Interviewer: The target is a homeodomain-like domain-containing protein from Streptomycetaceae, with this sequence: MGDEEVQRVSDALEAVEQIADREERVRAKSRIMANQVQRNKVWSRERTELIRELWDNGNGLSYRQIADRLSIKLSTVQDAFRDYRGSGSHRPKATKPEET

The starting minibinder is: SEKERRLDELKDQLTEAFEEFVRGLKEAKRVGDDAPGKKAAYFAIDDASDAMIRIGDQIEAVERS

Here is the predicted structure of the unmutated complex.
């Protein structure tokens, strides 16, 4: 459901690799990489917010269900709660990836 | 200088992480609707993204030191 857009991003980035002039290619890559770092931070934050919503303070999905639902690693789900200060100050117990 | 040398190392690492990120995008496209293969590609993309964020933060810290 977003696969076509992912393919278009891949194609655009591949076009940068085809820039013939080495200096121009390096400058373009540097700019793209700097912008992508910031974009990845935004996407990571949005993902963390969704993970916390799906967990719903223990009333929603389990960590493993979230990882499966979003196609991400269990460790990524666990990382979303490392410094979580949700309402009530409850912290999820830190657990190994092989929960259950 | 040591600062410039460290920035060069971090920028090389960022380039490597970015290449892994792009490679993951290409793999996701290549495998199409193969659910296990696409999941593995997305894991690789996520790993590369996390690395890019950490390296980017390190670069910013060195530049402001």

Every structure and binding outcome we discuss is a computed prediction, not a measurement.

The first mutant is D46H. Binder Asp46 forms a salt bridge with target Arg47. With histidine there, should we expect an improvement?

Designer: No, expect a decline. The mutant cannot be placed on the target with confidence. Histidine is mostly neutral, so it probably cannot replace the charge that pairs with arginine. The starting design remains the template, meaning the best design so far.

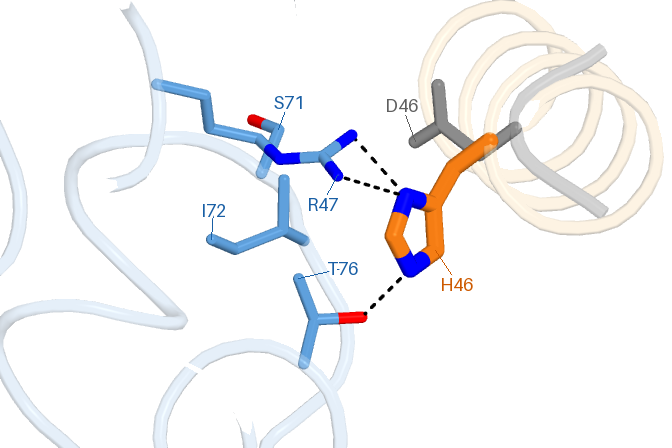
D46H with target Arg47, Ser71, Ile72 and Thr76; close-ups show the old side chain in gray, the new in orange and target residues in blue. Only one of the repeated predictions is pictured each time, with dashes for its possible hydrogen bonds; a bond that most other predictions lack is treated as absent in the text.

Interviewer: Binder Val22 rests against target Leu13. Is V22A likely to gain or lose affinity?

Designer: It is predicted to gain, so V22A joins the template. Ala22 only grazes Leu13, and binder Tyr42 loses its hydrogen bond to target Asp3. Those contacts don't explain the gain, though a smaller side chain may let the helices settle together more comfortably.

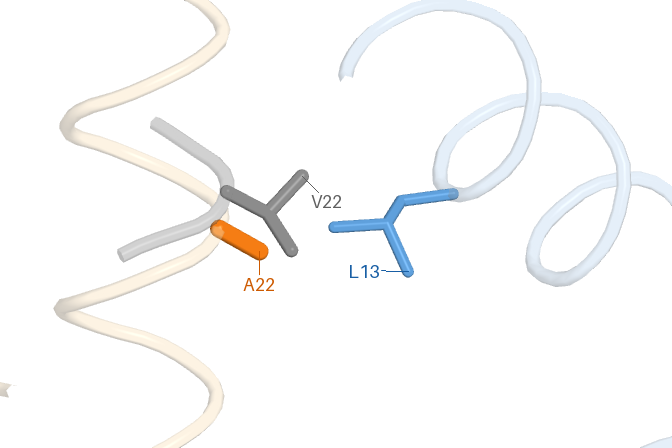
V22A beside target Leu13.

Interviewer: Binder Thr15 lies against target Met33. If the template acquires T15L, which way would binding move?

Designer: Downward, the prediction says. Leucine touches the same methionine, a reasonable hydrophobic partner, so the contacts offer no clear cause.

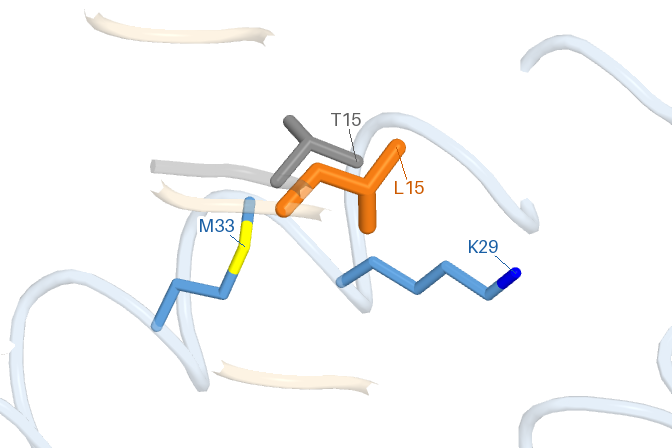
T15L with target Lys29 and Met33.

Interviewer: Asp34, in the binder's loop, has no lasting contact with the target. Is binding gained or reduced with D34S?

Designer: Neither; predicted binding is about the same. Serine also stays off the target, which probably explains the indifference. The template keeps Asp34.

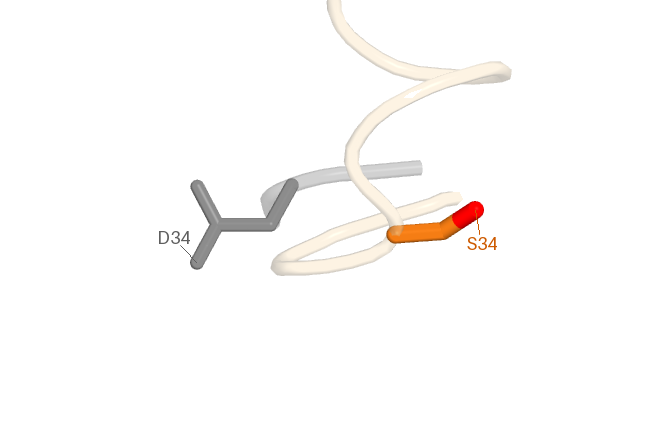
D34S, with no target residue near enough to draw.

Interviewer: Asp57, on the binder's second helix, makes a salt bridge with target Lys41. Does D57K enhance binding?

Designer: No, it sharply reduces predicted binding, and no reliable bound arrangement emerges. Reversing the charge likely turns attraction to Lys41 into repulsion.

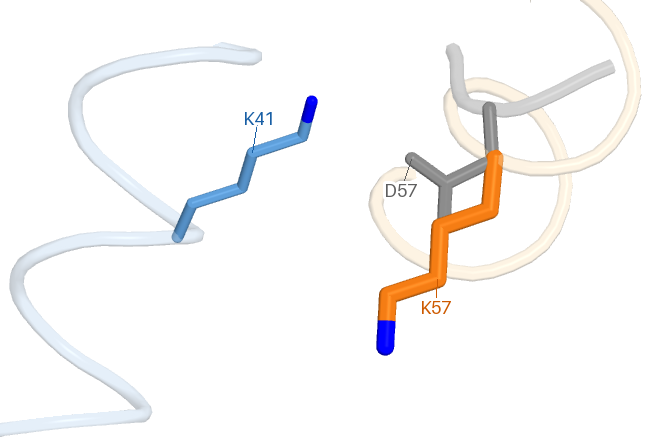
D57K beside target Lys41.

Interviewer: Binder Ala22 just brushes target Leu13. If we introduce A22I, should the binder improve?

Designer: No, expect a decline. Isoleucine makes fuller contact with Leu13, and binder Lys29 gains a hydrogen bond to target Gln7. More contact need not mean a better fit, and the bulk may hold the helices apart.

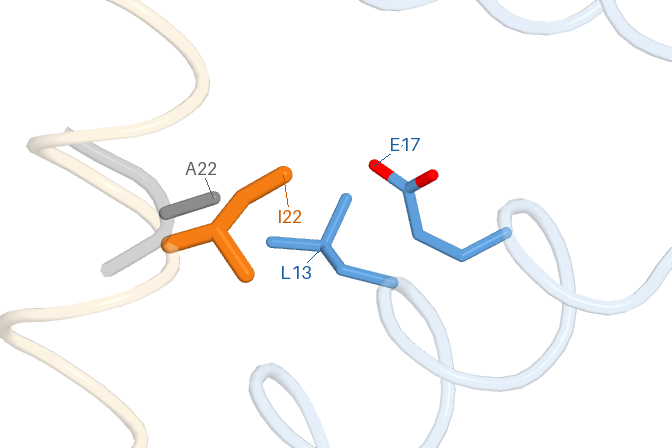
A22I with target Leu13 and Glu17.

Interviewer: In the template, binder Lys26 lightly touches target Ser10 and Glu14. How do you assess K26Y for affinity?

Designer: It is predicted to lose a great deal. Yet tyrosine lies against target Ser10, Leu13 and Glu14, and hydrogen-bonds to the backbone of the latter two. These contacts don't account for the loss; perhaps a flexible positive side chain suits this acidic stretch better than a rigid ring.

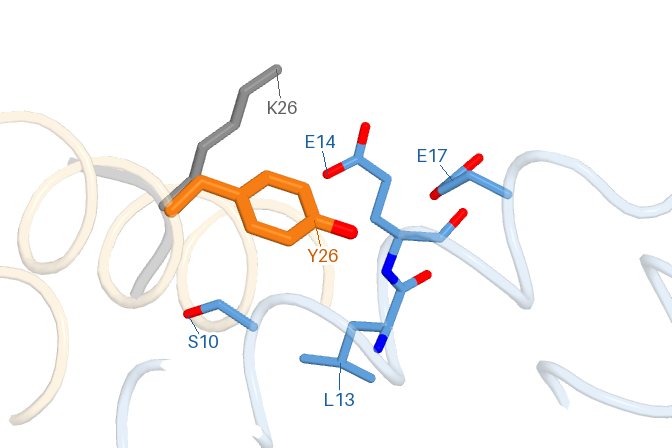
K26Y with target Ser10, Leu13, Glu14 and Glu17.

Interviewer: Binder Leu14 sits against target Val37. Suppose the template takes L14A: where does binding go?

Designer: Down, by the prediction. Alanine keeps no stable hold on the target. Elsewhere, the backbone of binder Leu25 gains a hydrogen bond to target Ser10, and binder Lys29 a salt bridge to target Glu14, but these apparently cannot repay the lost hydrophobic contact.

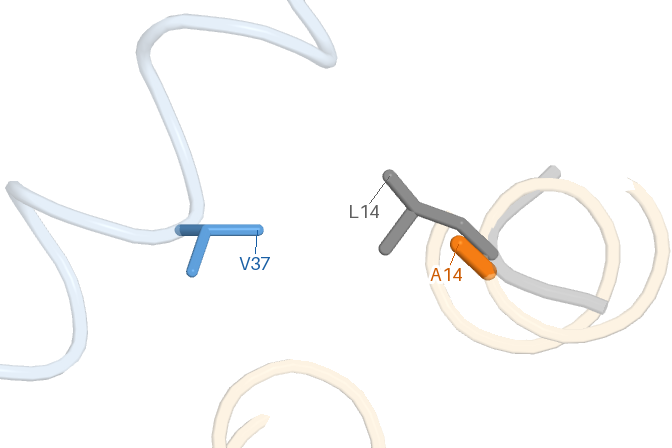
L14A beside target Val37.

Interviewer: Binder Gly56 makes only glancing contact with target Val37. Is binding gained or reduced with G56V?

Designer: Greatly reduced, in the prediction. The new valine does press against Val37, but its branched, nonpolar side chain may fit poorly so near the charge of target Lys41.

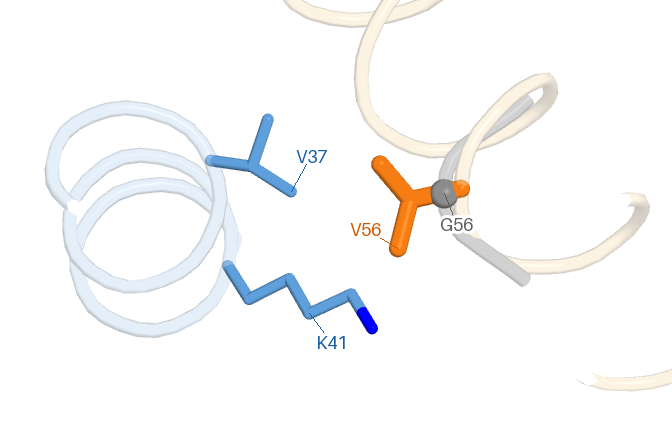
G56V with target Val37 and Lys41.

Interviewer: Binder Lys39 forms a salt bridge with target Asp68 in the template. Does K39H strengthen binding?

Designer: No, computed binding weakens. Histidine touches target Ser71 instead, which is probably a poor trade for a pair of opposite charges.

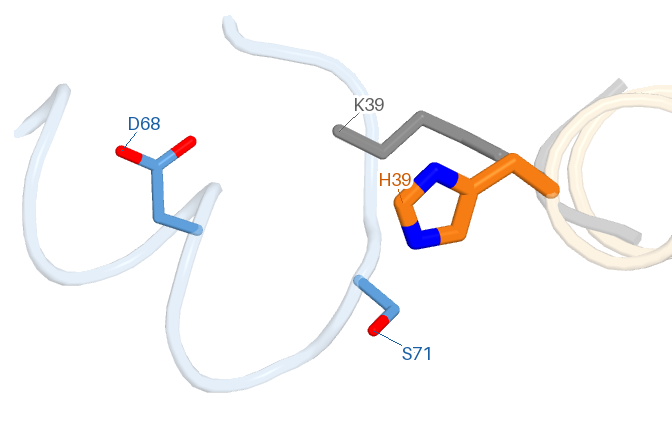
K39H with target Asp68 and Ser71.

Interviewer: Binder Met52 nestles against target Gln36 and Val37. Should we expect M52T to improve things?

Designer: No, expect a steep decline. The binder's position on the target becomes uncertain. Threonine is shorter, more polar and less suited to helices, so it probably cannot fill methionine's place in the middle of the interface.

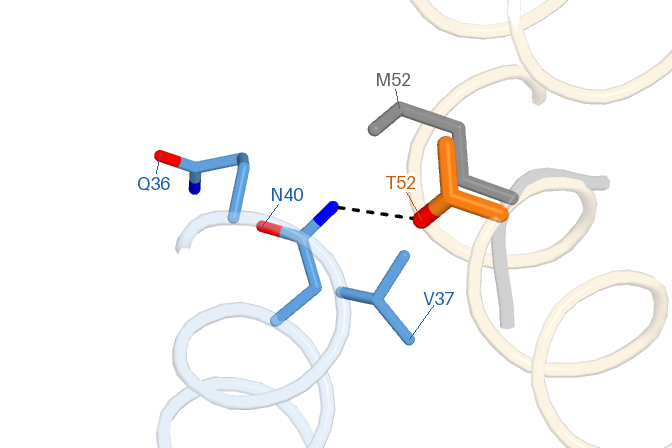
M52T with target Gln36, Val37 and Asn40.

Interviewer: Next door, binder Ile53 contacts target Asn40 and Lys41. Is the I53M mutant likely to gain or lose affinity?

Designer: A loss is predicted. Methionine keeps both contacts and reaches target Ser44, while binder Asp33 no longer sits near the like charge of target Asp3. Neither change explains the decline, though fixing a more flexible side chain in place may carry a cost.

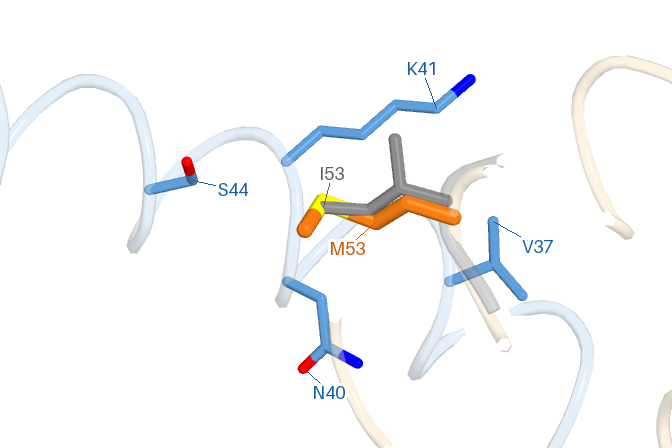
I53M with target Val37, Asn40, Lys41 and Ser44.

Interviewer: Back to binder Met52 and its target partners, Gln36 and Val37. Which direction would binding take with M52F?

Designer: Far downward, as modelled, and without a trustworthy placement on the target. The ring may be too wide and stiff. Together with threonine, it suggests that this site prefers methionine's slender, adaptable shape.

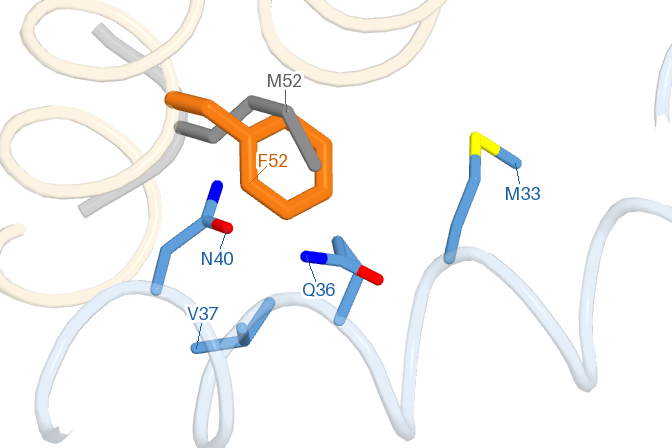
M52F with target Met33, Gln36, Val37 and Asn40.

Interviewer: D57W replaces the binder aspartate that pairs with target Lys41. Is binding gained or reduced?

Designer: Predicted binding is much reduced, and the complex has no dependable geometry. Tryptophan is neutral, so repulsion alone cannot explain both substitutions here. Their shared problem is probably the missing negative charge.

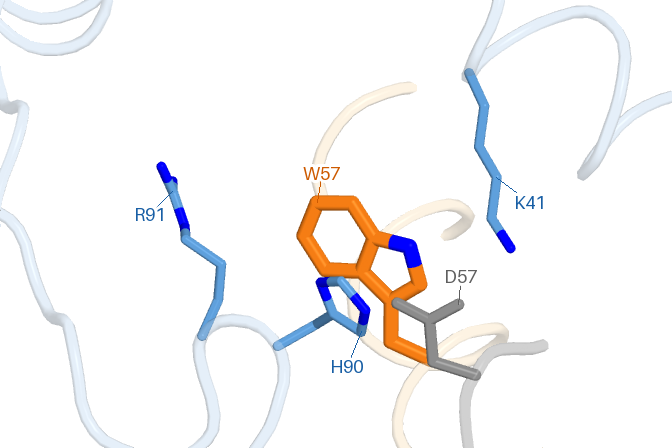
D57W with target Lys41, His90 and Arg91.

Interviewer: Binder Phe21 leans on target Gln36. Does the F21S mutant bind better?

Designer: No, it is expected to bind worse. Serine makes no consistent contact, and binder Ser49 loses its hydrogen bond to target Asn40. The ring may both cover Gln36 and steady the neighboring polar contact.

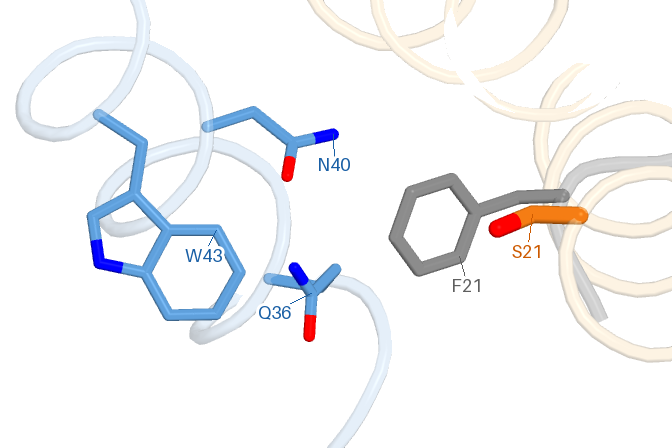
F21S with target Gln36, Asn40 and Trp43.

Interviewer: Binder Phe43 lies against Ile72 and Lys73 in a target loop. Would introducing F43L improve the binder?

Designer: No, expect a decline. Leucine touches both residues and adds target Ser71, so no partner is lost. A broad, flat ring may simply match this loop better.

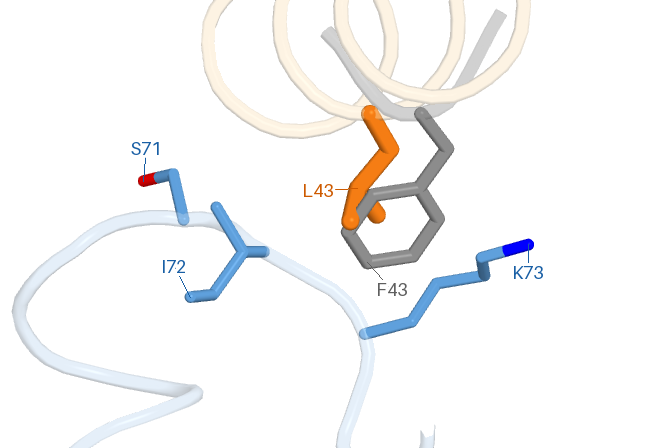
F43L with target Ser71, Ile72 and Lys73.

Interviewer: Binder Ala22 still only skims target Leu13. Is A22L likely to gain or lose affinity?

Designer: It is predicted to lose. Leucine makes firmer contact with Leu13, as valine and isoleucine do, yet all three trail alanine. That points to size as the likely problem, wherever the side chain branches.

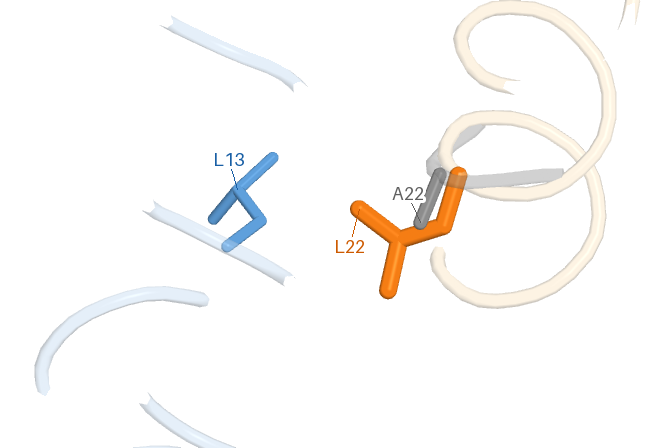
A22L beside target Leu13.

Interviewer: Binder Gly56 scarcely reaches target Val37. If the template acquires G56D, which way would binding move?

Designer: Strongly upward, in the prediction, so G56D joins V22A in the template. Aspartate lies against target Val37 and Lys41 and forms a salt bridge with that lysine. Binder Tyr42 regains its hydrogen bond to target Asp3, and binder Asp33 is no longer close to that like charge. Since valine also reaches Val37 but fares badly, the benefit probably comes from charge more than from filling space.

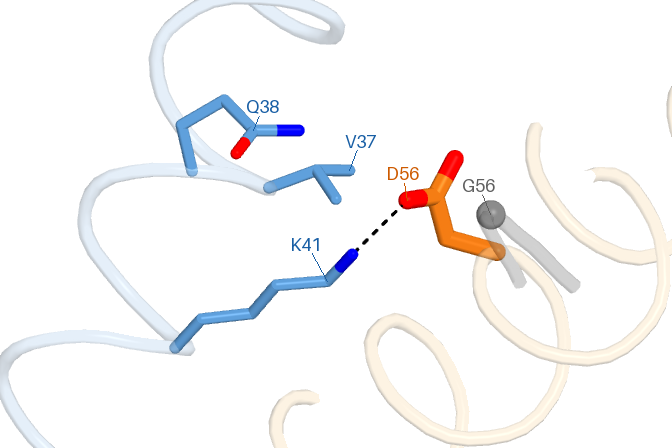
G56D with target Val37, Gln38 and Lys41.

Interviewer: In this template, binder Phe43 still meets target Ile72 and Lys73. Is binding gained or reduced with F43Y?

Designer: Neither; computed binding is essentially unchanged. Tyrosine keeps both contacts, which fits the idea that the ring matters and the hydroxyl adds little. Phe43 stays.

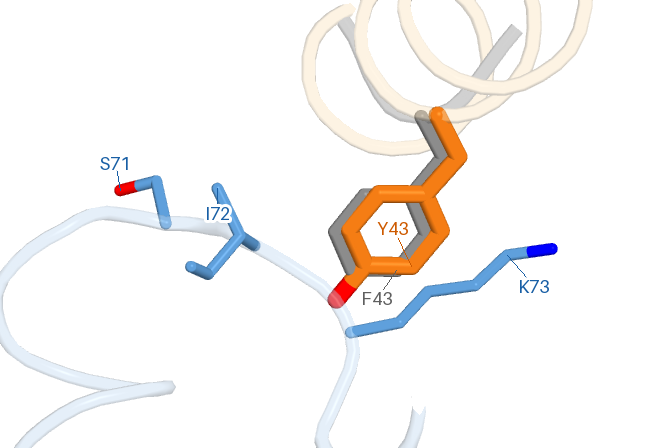
F43Y with target Ser71, Ile72 and Lys73.

Interviewer: Which design comes out best overall?

Designer: The one carrying V22A and G56D. It is predicted to bind far better than the start, with a confidently modelled interface. Its sequence is: SEKERRLDELKDQLTEAFEEFARGLKEAKRVGDDAPGKKAAYFAIDDASDAMIRIDDQIEAVERS

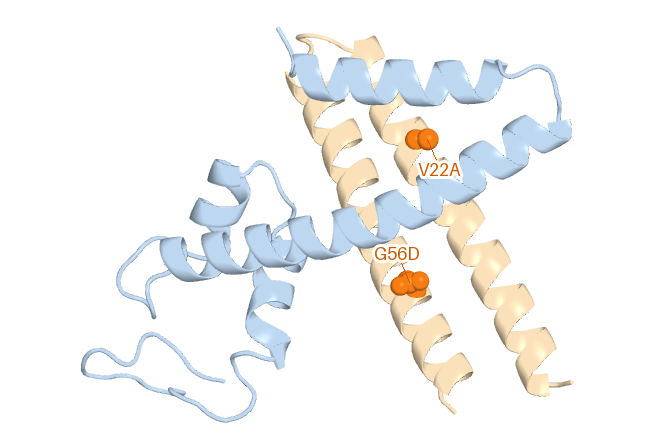
The final complex, with the target in pale blue, the binder in pale orange and the side chains changed by V22A and G56D as orange spheres.

Interviewer: What does this target want from a binder?

Designer: The predictions favor acidic side chains along the binder's second helix, facing the target's positive charges. Binder Asp56, Asp57 and Glu60 gather around target Lys41, binder Asp46 and Asp50 pair with target Arg47, and binder Asp47 pairs with target Lys73.

They also favor well-fitted hydrophobic side chains along the target helix from Ile32 to Lys41, supplied by binder Leu14, Phe18, Phe21, Met52 and Ile53. Binder position 43 does best with an aromatic ring against the target loop, and position 22 with a small alanine opposite target Leu13. Nearby, binder Lys26 and Lys29 complement target Glu14 and Asp11. Some of these roles, such as those of binder Phe18, Asp50 and Glu60, rest on modelled contacts alone, since no mutant changes them.

The predictions argue against removing or reversing the paired charges, shrinking binder Leu14 or Phe21, enlarging Ala22, putting valine at position 56, or trading Met52 for a short or aromatic side chain. They reward matching charge and shape more consistently than extra contact.